# Designing a minibinder for archaeal translation initiation factor 1A

Target sequence: MKRKQQHKPIKHNASAEQPQFLRLPKSNEVLGIVIQRLANKHFYVKCSDGKVRLCRMPGSFKFKKMWVRENSIVIVEIPPIQGNIKGEIVYSYNDVGKSKLEERKLLDFVNLL

Starting binder: SRAENVRGMRRFIRRIRSGQMERDDAIQFIALLAGDMAEVLDEAEAEAAAAGPGAESPEERRLEREMRRLIRRLRRIRRRLLAQ

Predicted complex (target, then binder):
Amino acid sequence: MKRKQQHKPIKHNASAEQPQFLRLPKSNEVLGIVIQRLANKHFYVKCSDGKVRLCRMPGSFKFKKMWVRENSIVIVEIPPIQGNIKGEIVYSYNDVGKSKLEERKLLDFVNLL
Amino acid sequence: SRAENVRGMRRFIRRIRSGQMERDDAIQFIALLAGDMAEVLDEAEAEAAAAGPGAESPEERRLEREMRRLIRRLRRIRRRLLAQ
Repeated sequence: MKRKQQHKPIKHNASAEQPQFLRLPKSNEVLGIVIQRLANKHFYVKCSDGKVRLCRMPGSFKFKKMWVRENSIVIVEIPPIQGNIKGEIVYSYNDVGKSKLEERKLLDFVNLL
Repeated sequence: SRAENVRGMRRFIRRIRSGQMERDDAIQFIALLAGDMAEVLDEAEAEAAAAGPGAESPEERRLEREMRRLIRRLRRIRRRLLAQ
């Protein structure tokens, strides 16, 4: 038996948060905001370099846990061919990451946030 | 799914028609979207051909026809924008 063992405690303590790595775009990547979902894996994305791209989420196992919806802030990898109009979503920020990007003035390209 | 693609294309057309997208952006993005949706349909046709007659439900066929209609509509919109 049978001592009570509880499920995981609900976290309420923001002061206990660990320092968090803030993923930033690499040299072949840009920030973007998802304007519209077009299909399960296709998205219309306004990017920080001023370009609008049709972006895909790859179906590979490394991206299966990524949650992307309208108004998500994402990192878009620019392909070597047609990179001005195509992109690939490789990362999606949570609320903490978005706040850190805003503190660094990296979200000024967004008109609807 | 085909239903999600239809809804996505309809929302995109509404955004263009409501003036919520710059003309030059609409011209570029229509070409990309129409091309990608045509690829989706080509993949679906290849799968149906491999699976044989009757592999697709009537609803799937209806949605494929609607997607083709929306692709044609997108391309017509792009042509009008280019003529301005």

Every structure and binding outcome described here is computed rather than measured.

## Step 1: L33F

Problem: What does L33F do in the binder's second helix?

Solution: The ranking is essentially unchanged. Neither version docks convincingly, so there are no contacts to compare, and the starting binder remains the parent sequence.

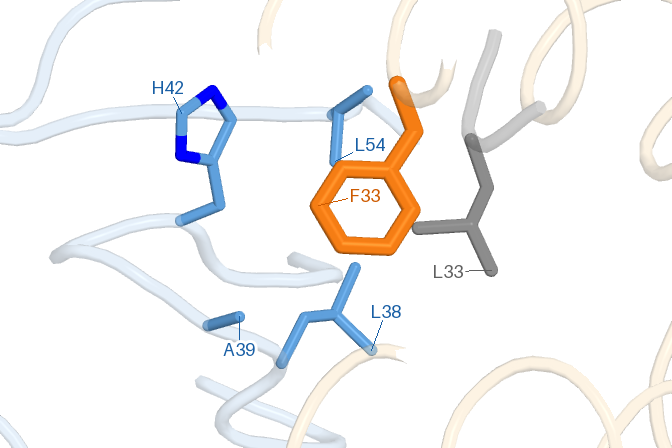
L33F near target L38, A39, H42 and L54, with the old side chain gray, the new one orange and target residues blue. The close-ups each come from a single predicted structure, whose polar contacts are dashed; only those that persist from model to model count as bonds in the text.

## Step 2: F29L+L32A

Problem: How does shrinking two helix 2 side chains with F29L+L32A affect the design?

Solution: It ranks better and becomes the parent sequence. A definite binding mode emerges, with L29 against target Y44, V52 and R53, and A32 against target L54. Smaller side chains may let the helix approach these strands, though this step cannot separate the two mutations.

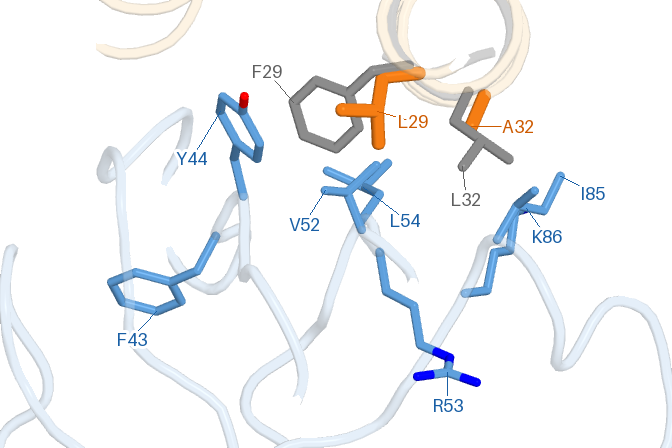
F29L+L32A beside target Y44, V52, R53 and L54.

## Step 3: G8F

Problem: What follows when G8F adds a ring to helix 1?

Solution: Predicted affinity decreases sharply. G8 only grazes target L38, and with phenylalanine the placement becomes uncertain. This parent sequence seemingly cannot accommodate the ring.

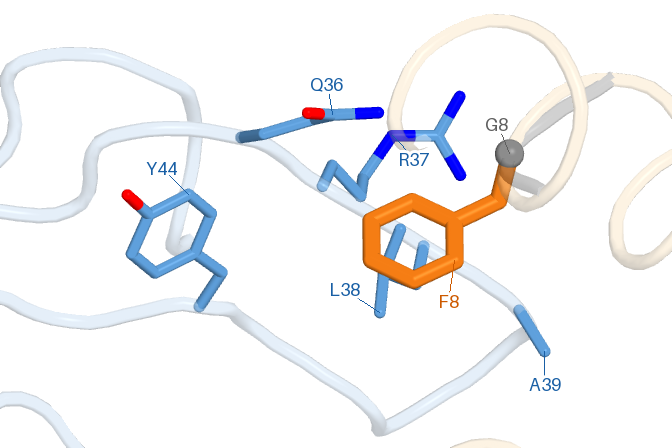
G8F, overlaid on the parent sequence's pose, near target Q36, R37 and L38.

## Step 4: M21L+L29E

Problem: How does M21L+L29E, spanning a loop and helix 2, fare?

Solution: The pair ranks far worse. In the parent sequence, both residues lean on target Y44, and L29 also meets V52 and R53; the variant has no reliable placement. Burying a charge at 29 could be costly, but M21L may contribute.

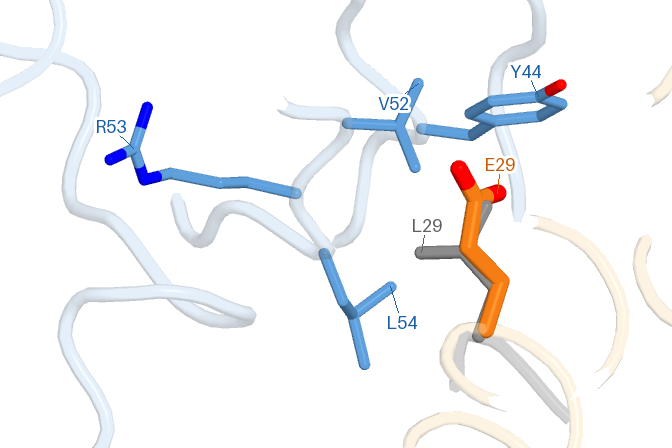
L29E, overlaid on the parent sequence's pose, with target Y44, V52, R53 and L54.

## Step 5: N5D

Problem: What does the negative charge of N5D do in helix 1?

Solution: The modelled interface improves, and N5D is kept. N5 merely brushes target A39 and N40, whereas D5 rests on A39 and hydrogen-bonds to the N40 backbone, plausibly because carboxylates are good acceptors. Binder M37 also gains contact with target H42.

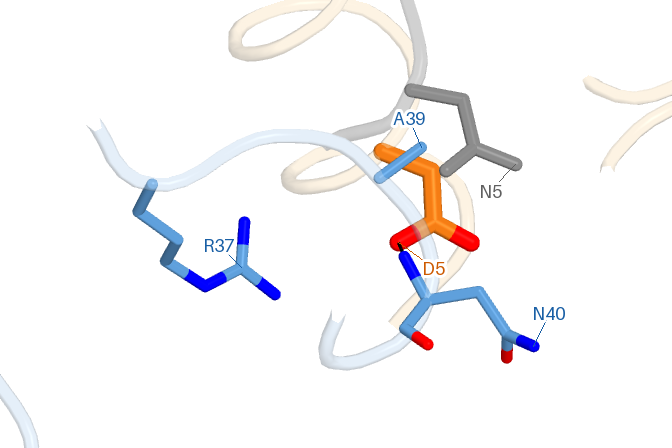
N5D with target R37, A39 and N40.

## Step 6: V40T

Problem: What happens when V40T puts a hydroxyl on helix 2?

Solution: The calculation disfavors it. V40 lies against target N40, but threonine makes no lasting contact. Binder L33 reaches target H42 while D36 and M37 leave it, and G8 loses its backbone hydrogen bond to target Q36. A nonpolar side chain seems to seat this end better.

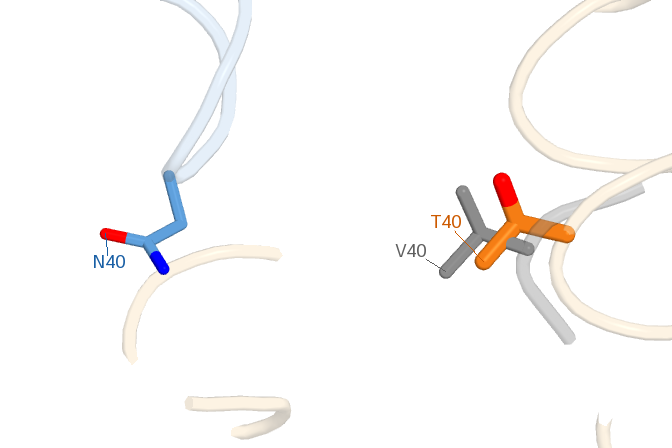
V40T beside target N40.

## Step 7: A32M

Problem: How does the longer side chain of A32M fare in helix 2?

Solution: It is computed to be strongly unfavorable. Alanine sits against target L54, while the methionine variant finds no dependable position, suggesting that space is tight.

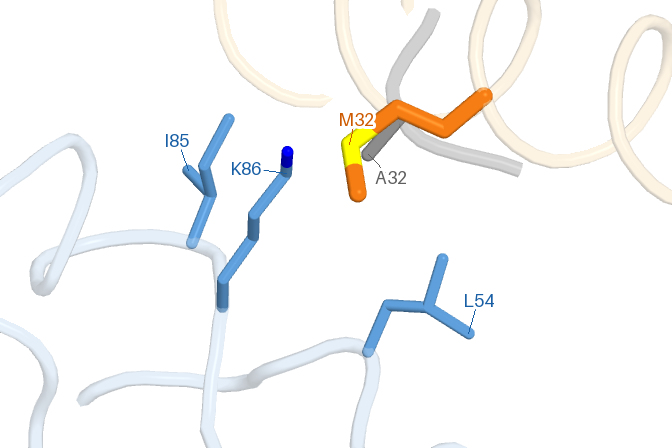
A32M near target L54, I85 and K86.

## Step 8: G8I

Problem: What is the effect of G8I in helix 1?

Solution: The design ranks much worse. G8 hydrogen-bonds through the backbone to target Q36, whereas the isoleucine variant cannot be placed reliably. Branching next to the backbone may obstruct this close approach.

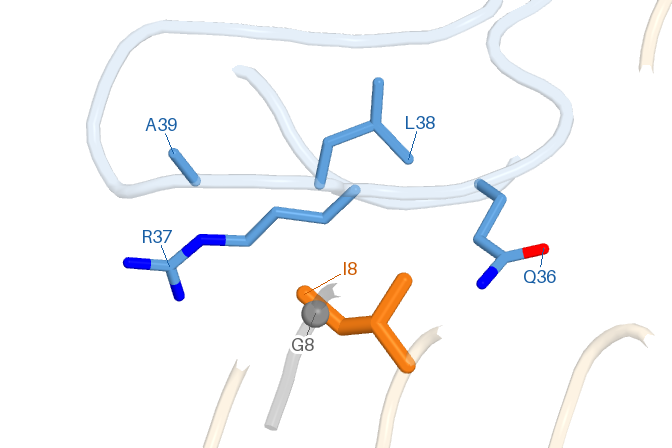
G8I with target Q36, R37, L38 and A39.

## Step 9: A32L

Problem: What happens when A32L restores the original leucine?

Solution: Predicted affinity decreases greatly. Residue 32 trades target L54 for I85 and K86, binder L29 leaves target R53, and binder D36 loses its salt bridge to K86. This isolated reversal supports a role for the small alanine in step 2.

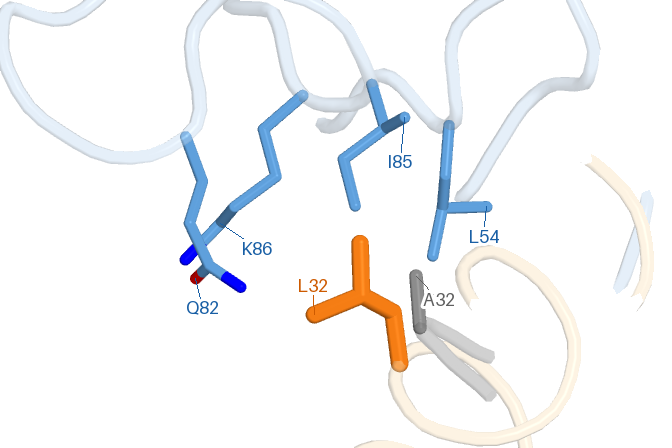
A32L among target L54, Q82, I85 and K86.

## Step 10: Q28R

Problem: How does the positive charge of Q28R affect helix 2?

Solution: The calculation favors it, so Q28R joins the parent sequence. Glutamine and arginine both lie against target I85, leaving the gain unexplained by contacts.

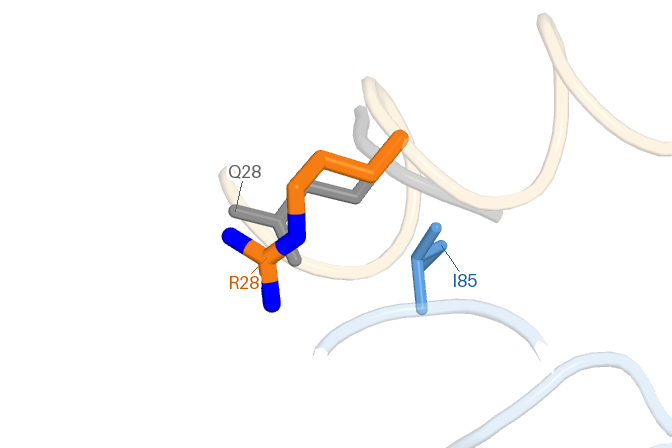
Q28R beside target I85.

## Step 11: L29S

Problem: What does a small polar residue, L29S, do in helix 2?

Solution: The modelled interface deteriorates severely. Leucine spans target Y44, R53, L54 and I85; with serine, docking becomes uncertain. L29 appears to be a hydrophobic anchor.

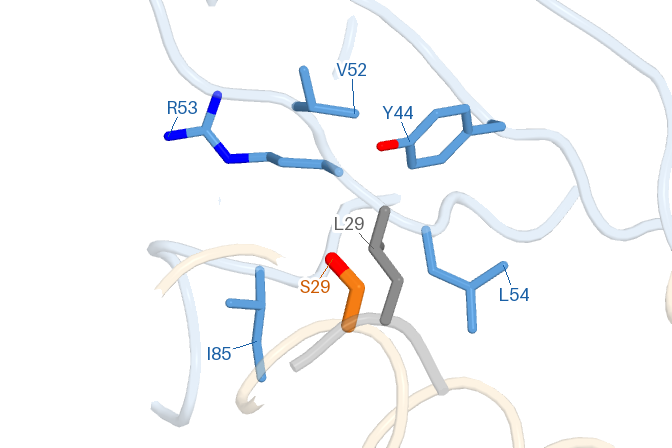
L29S with target Y44, V52, R53, L54 and I85.

## Step 12: R15I

Problem: How does the hydrophobic swap R15I fare in helix 1?

Solution: It ranks far worse. Isoleucine still touches target Q36 and Y44 but cannot reproduce arginine's hydrogen bond to Q36. The binder's G8, M9 and R11 also lose their respective links to target Q36, A39 and E70, suggesting that R15 helps position the whole helix.

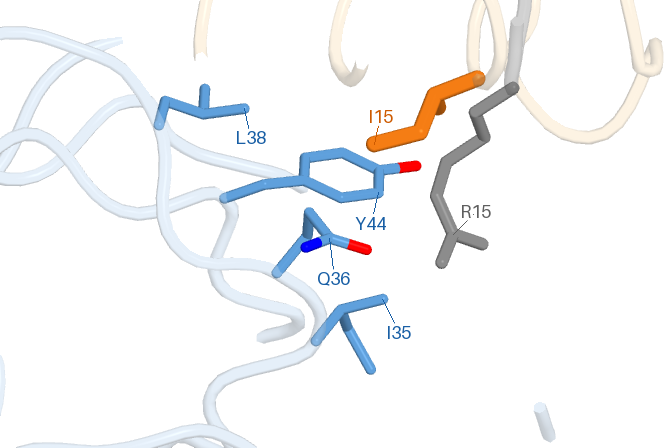
R15I near target I35, Q36, L38 and Y44.

## Step 13: R11M+D25Q

Problem: What follows when R11M+D25Q removes a charge from each of helices 1 and 2?

Solution: The pair is strongly disfavored by the calculation. R11 rests on target Q36 and forms a salt bridge with E70, whereas methionine only skims Q36. Residue 25 touches target V52 either way. The lost bridge is a likely cause, though the mutations are not separated.

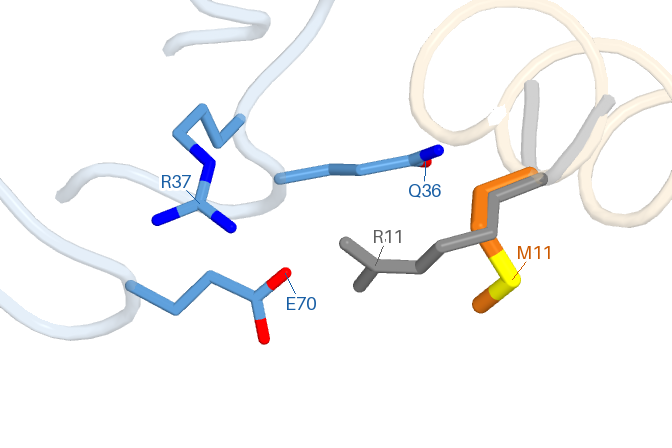
R11M with target Q36, R37 and E70.

## Step 14: L33F

Problem: What does L33F do in the current parent sequence?

Solution: Predicted affinity increases, and L33F is carried forward. Phenylalanine keeps leucine's contacts with target L38 and L54 and adds A39 and H42. Unlike in step 1, the helix has a defined position, which probably lets the broader ring pay off.

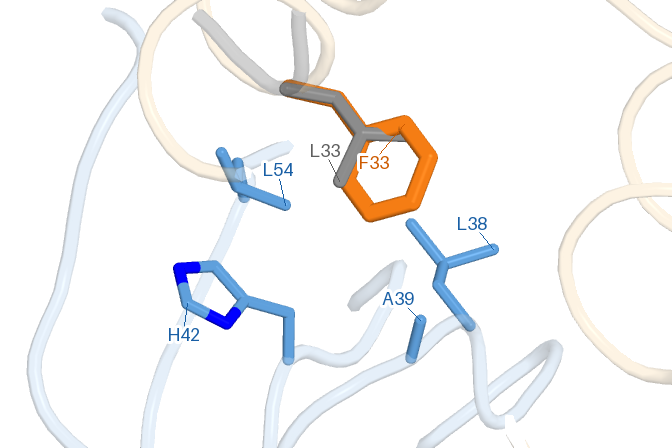
L33F against target L38, A39, H42 and L54.

## Step 15: G8F

Problem: How does G8F fare in this parent sequence?

Solution: The ranking hardly moves, and glycine stays. The ring gains target R37 and L38 in place of the backbone hydrogen bond to Q36, while binder E4 loses its salt bridge to R37 and L29 leaves target I85. Gains and losses seem to cancel, and the mutations kept since step 3 may help the binder tolerate the ring.

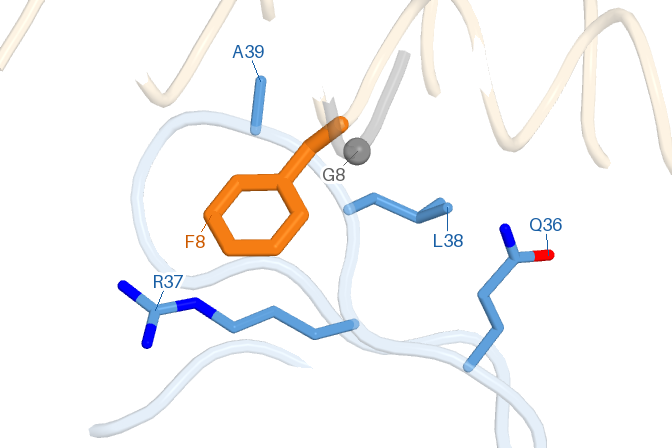
G8F beside target Q36, R37, L38 and A39.

## Step 16: M67A

Problem: What does M67A do in helix 3?

Solution: It is computed to be highly unfavorable. Neither residue makes sustained contact with the target, yet binder D36 leaves target H42 and M37 leaves A39 and N40. M67 may support the fold that presents helix 2.

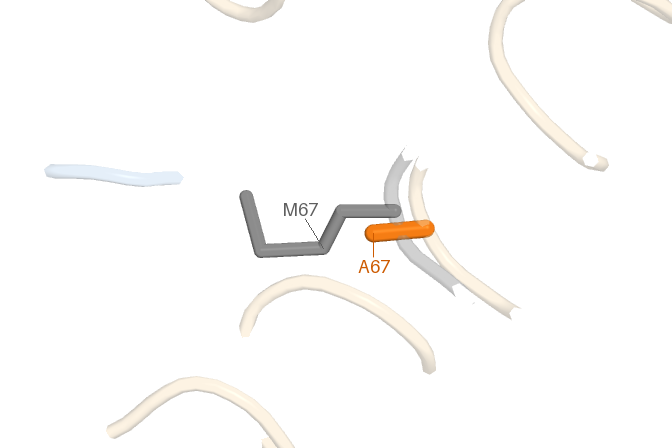
M67A, with no target residue close enough to draw.

## Step 17: L29F+A32R

Problem: How does enlarging two helix 2 residues with L29F+A32R affect the design?

Solution: The modelled interface deteriorates greatly. The binder shifts, and F29 holds none of leucine's contacts. R32, replacing an alanine that lightly touches target L54, I85 and K86, hydrogen-bonds with Y44 and the V52 backbone. Helix 1 also changes partners, with F12 moving from target L38 to Q36. Combined bulk probably displaces the binder.

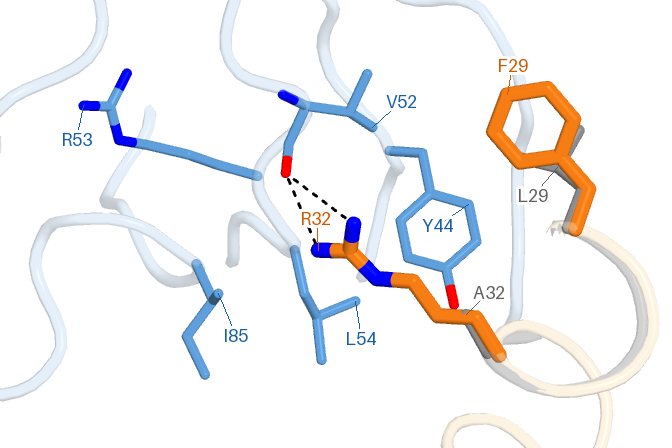
L29F+A32R near target Y44, V52, R53, L54 and I85, with the old binder overlaid on the new pose.

## Step 18: R11P

Problem: What is the effect of R11P in helix 1?

Solution: The variant ranks much worse. P11 has a backbone hydrogen bond with target Q36, but the salt bridge to E70 disappears, as does binder G8's bond to Q36. Losing the charge fits step 13, and proline may also distort the helix.

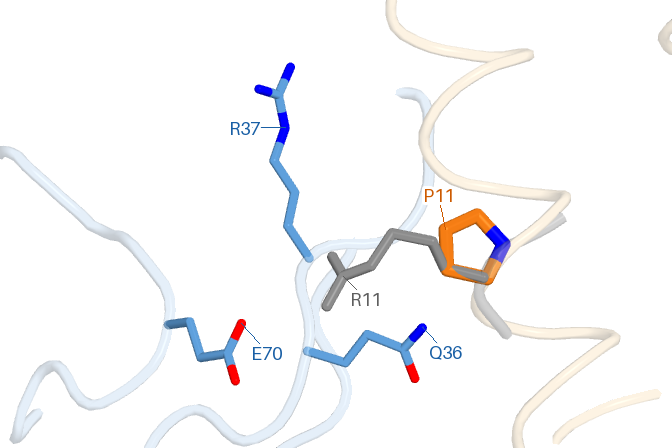
R11P with target Q36, R37 and E70.

## Step 19: M21Y

Problem: What happens when M21Y puts an aromatic residue in the loop?

Solution: Predicted affinity decreases. Tyrosine keeps methionine's contact with target Y44 and adds a hydrogen bond to Q36. Binder R11 and R15 gain links to target R37 and E70, respectively, but R15 leaves Y44, L29 leaves I85 and G8 loses its bond to Q36. The rearrangement apparently costs more than it yields.

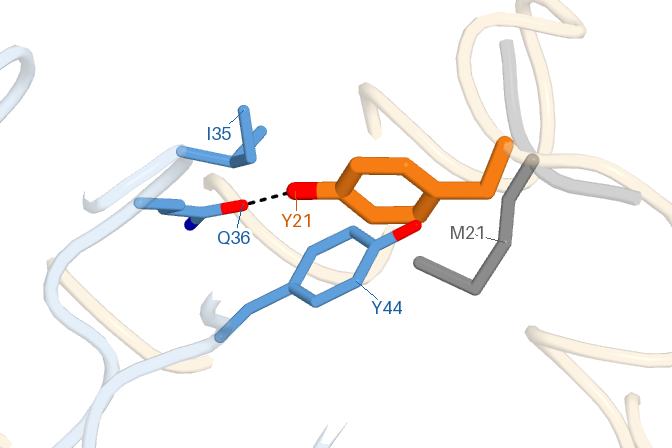
M21Y near target I35, Q36 and Y44.

## The final design

The best design, from step 14, carries N5D+Q28R+F29L+L32A+L33F. It ranks far better than the start and has a confidently predicted interface.

Final binder: SRAEDVRGMRRFIRRIRSGQMERDDAIRLIAAFAGDMAEVLDEAEAEAAAAGPGAESPEERRLEREMRRLIRRLRRIRRRLLAQ

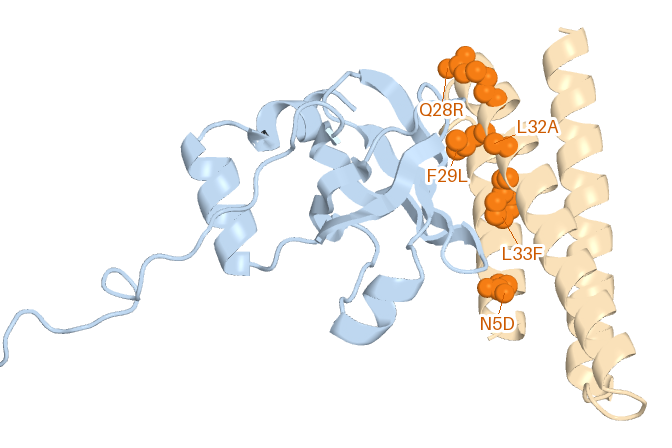
The final complex, with the target pale blue, the binder pale orange and mutated side chains as orange spheres.

## What this target wants

The predictions favor a hydrophobic center on binder helix 2: leucine at 29 against target Y44, R53, L54 and I85, a small alanine at 32, and phenylalanine at 33 across L38, A39, H42 and L54. Around it, they favor arginine at 28, valine at 40 and methionine at loop position 21. Binder D36, never mutated, pairs with target H42 and K86.

On helix 1, they favor aspartate at 5 for target R37 and the N40 backbone, arginine at 11 for E70, and arginine at 15 for Q36 and Y44. Glycine is the safest choice at 8, where phenylalanine is at best neutral.

The calculations argue against bulk at binder position 32, polar residues at 29 or 40, isoleucine at 8, replacing the arginines at 11 or 15, and trimming M67, even though it lies outside the interface.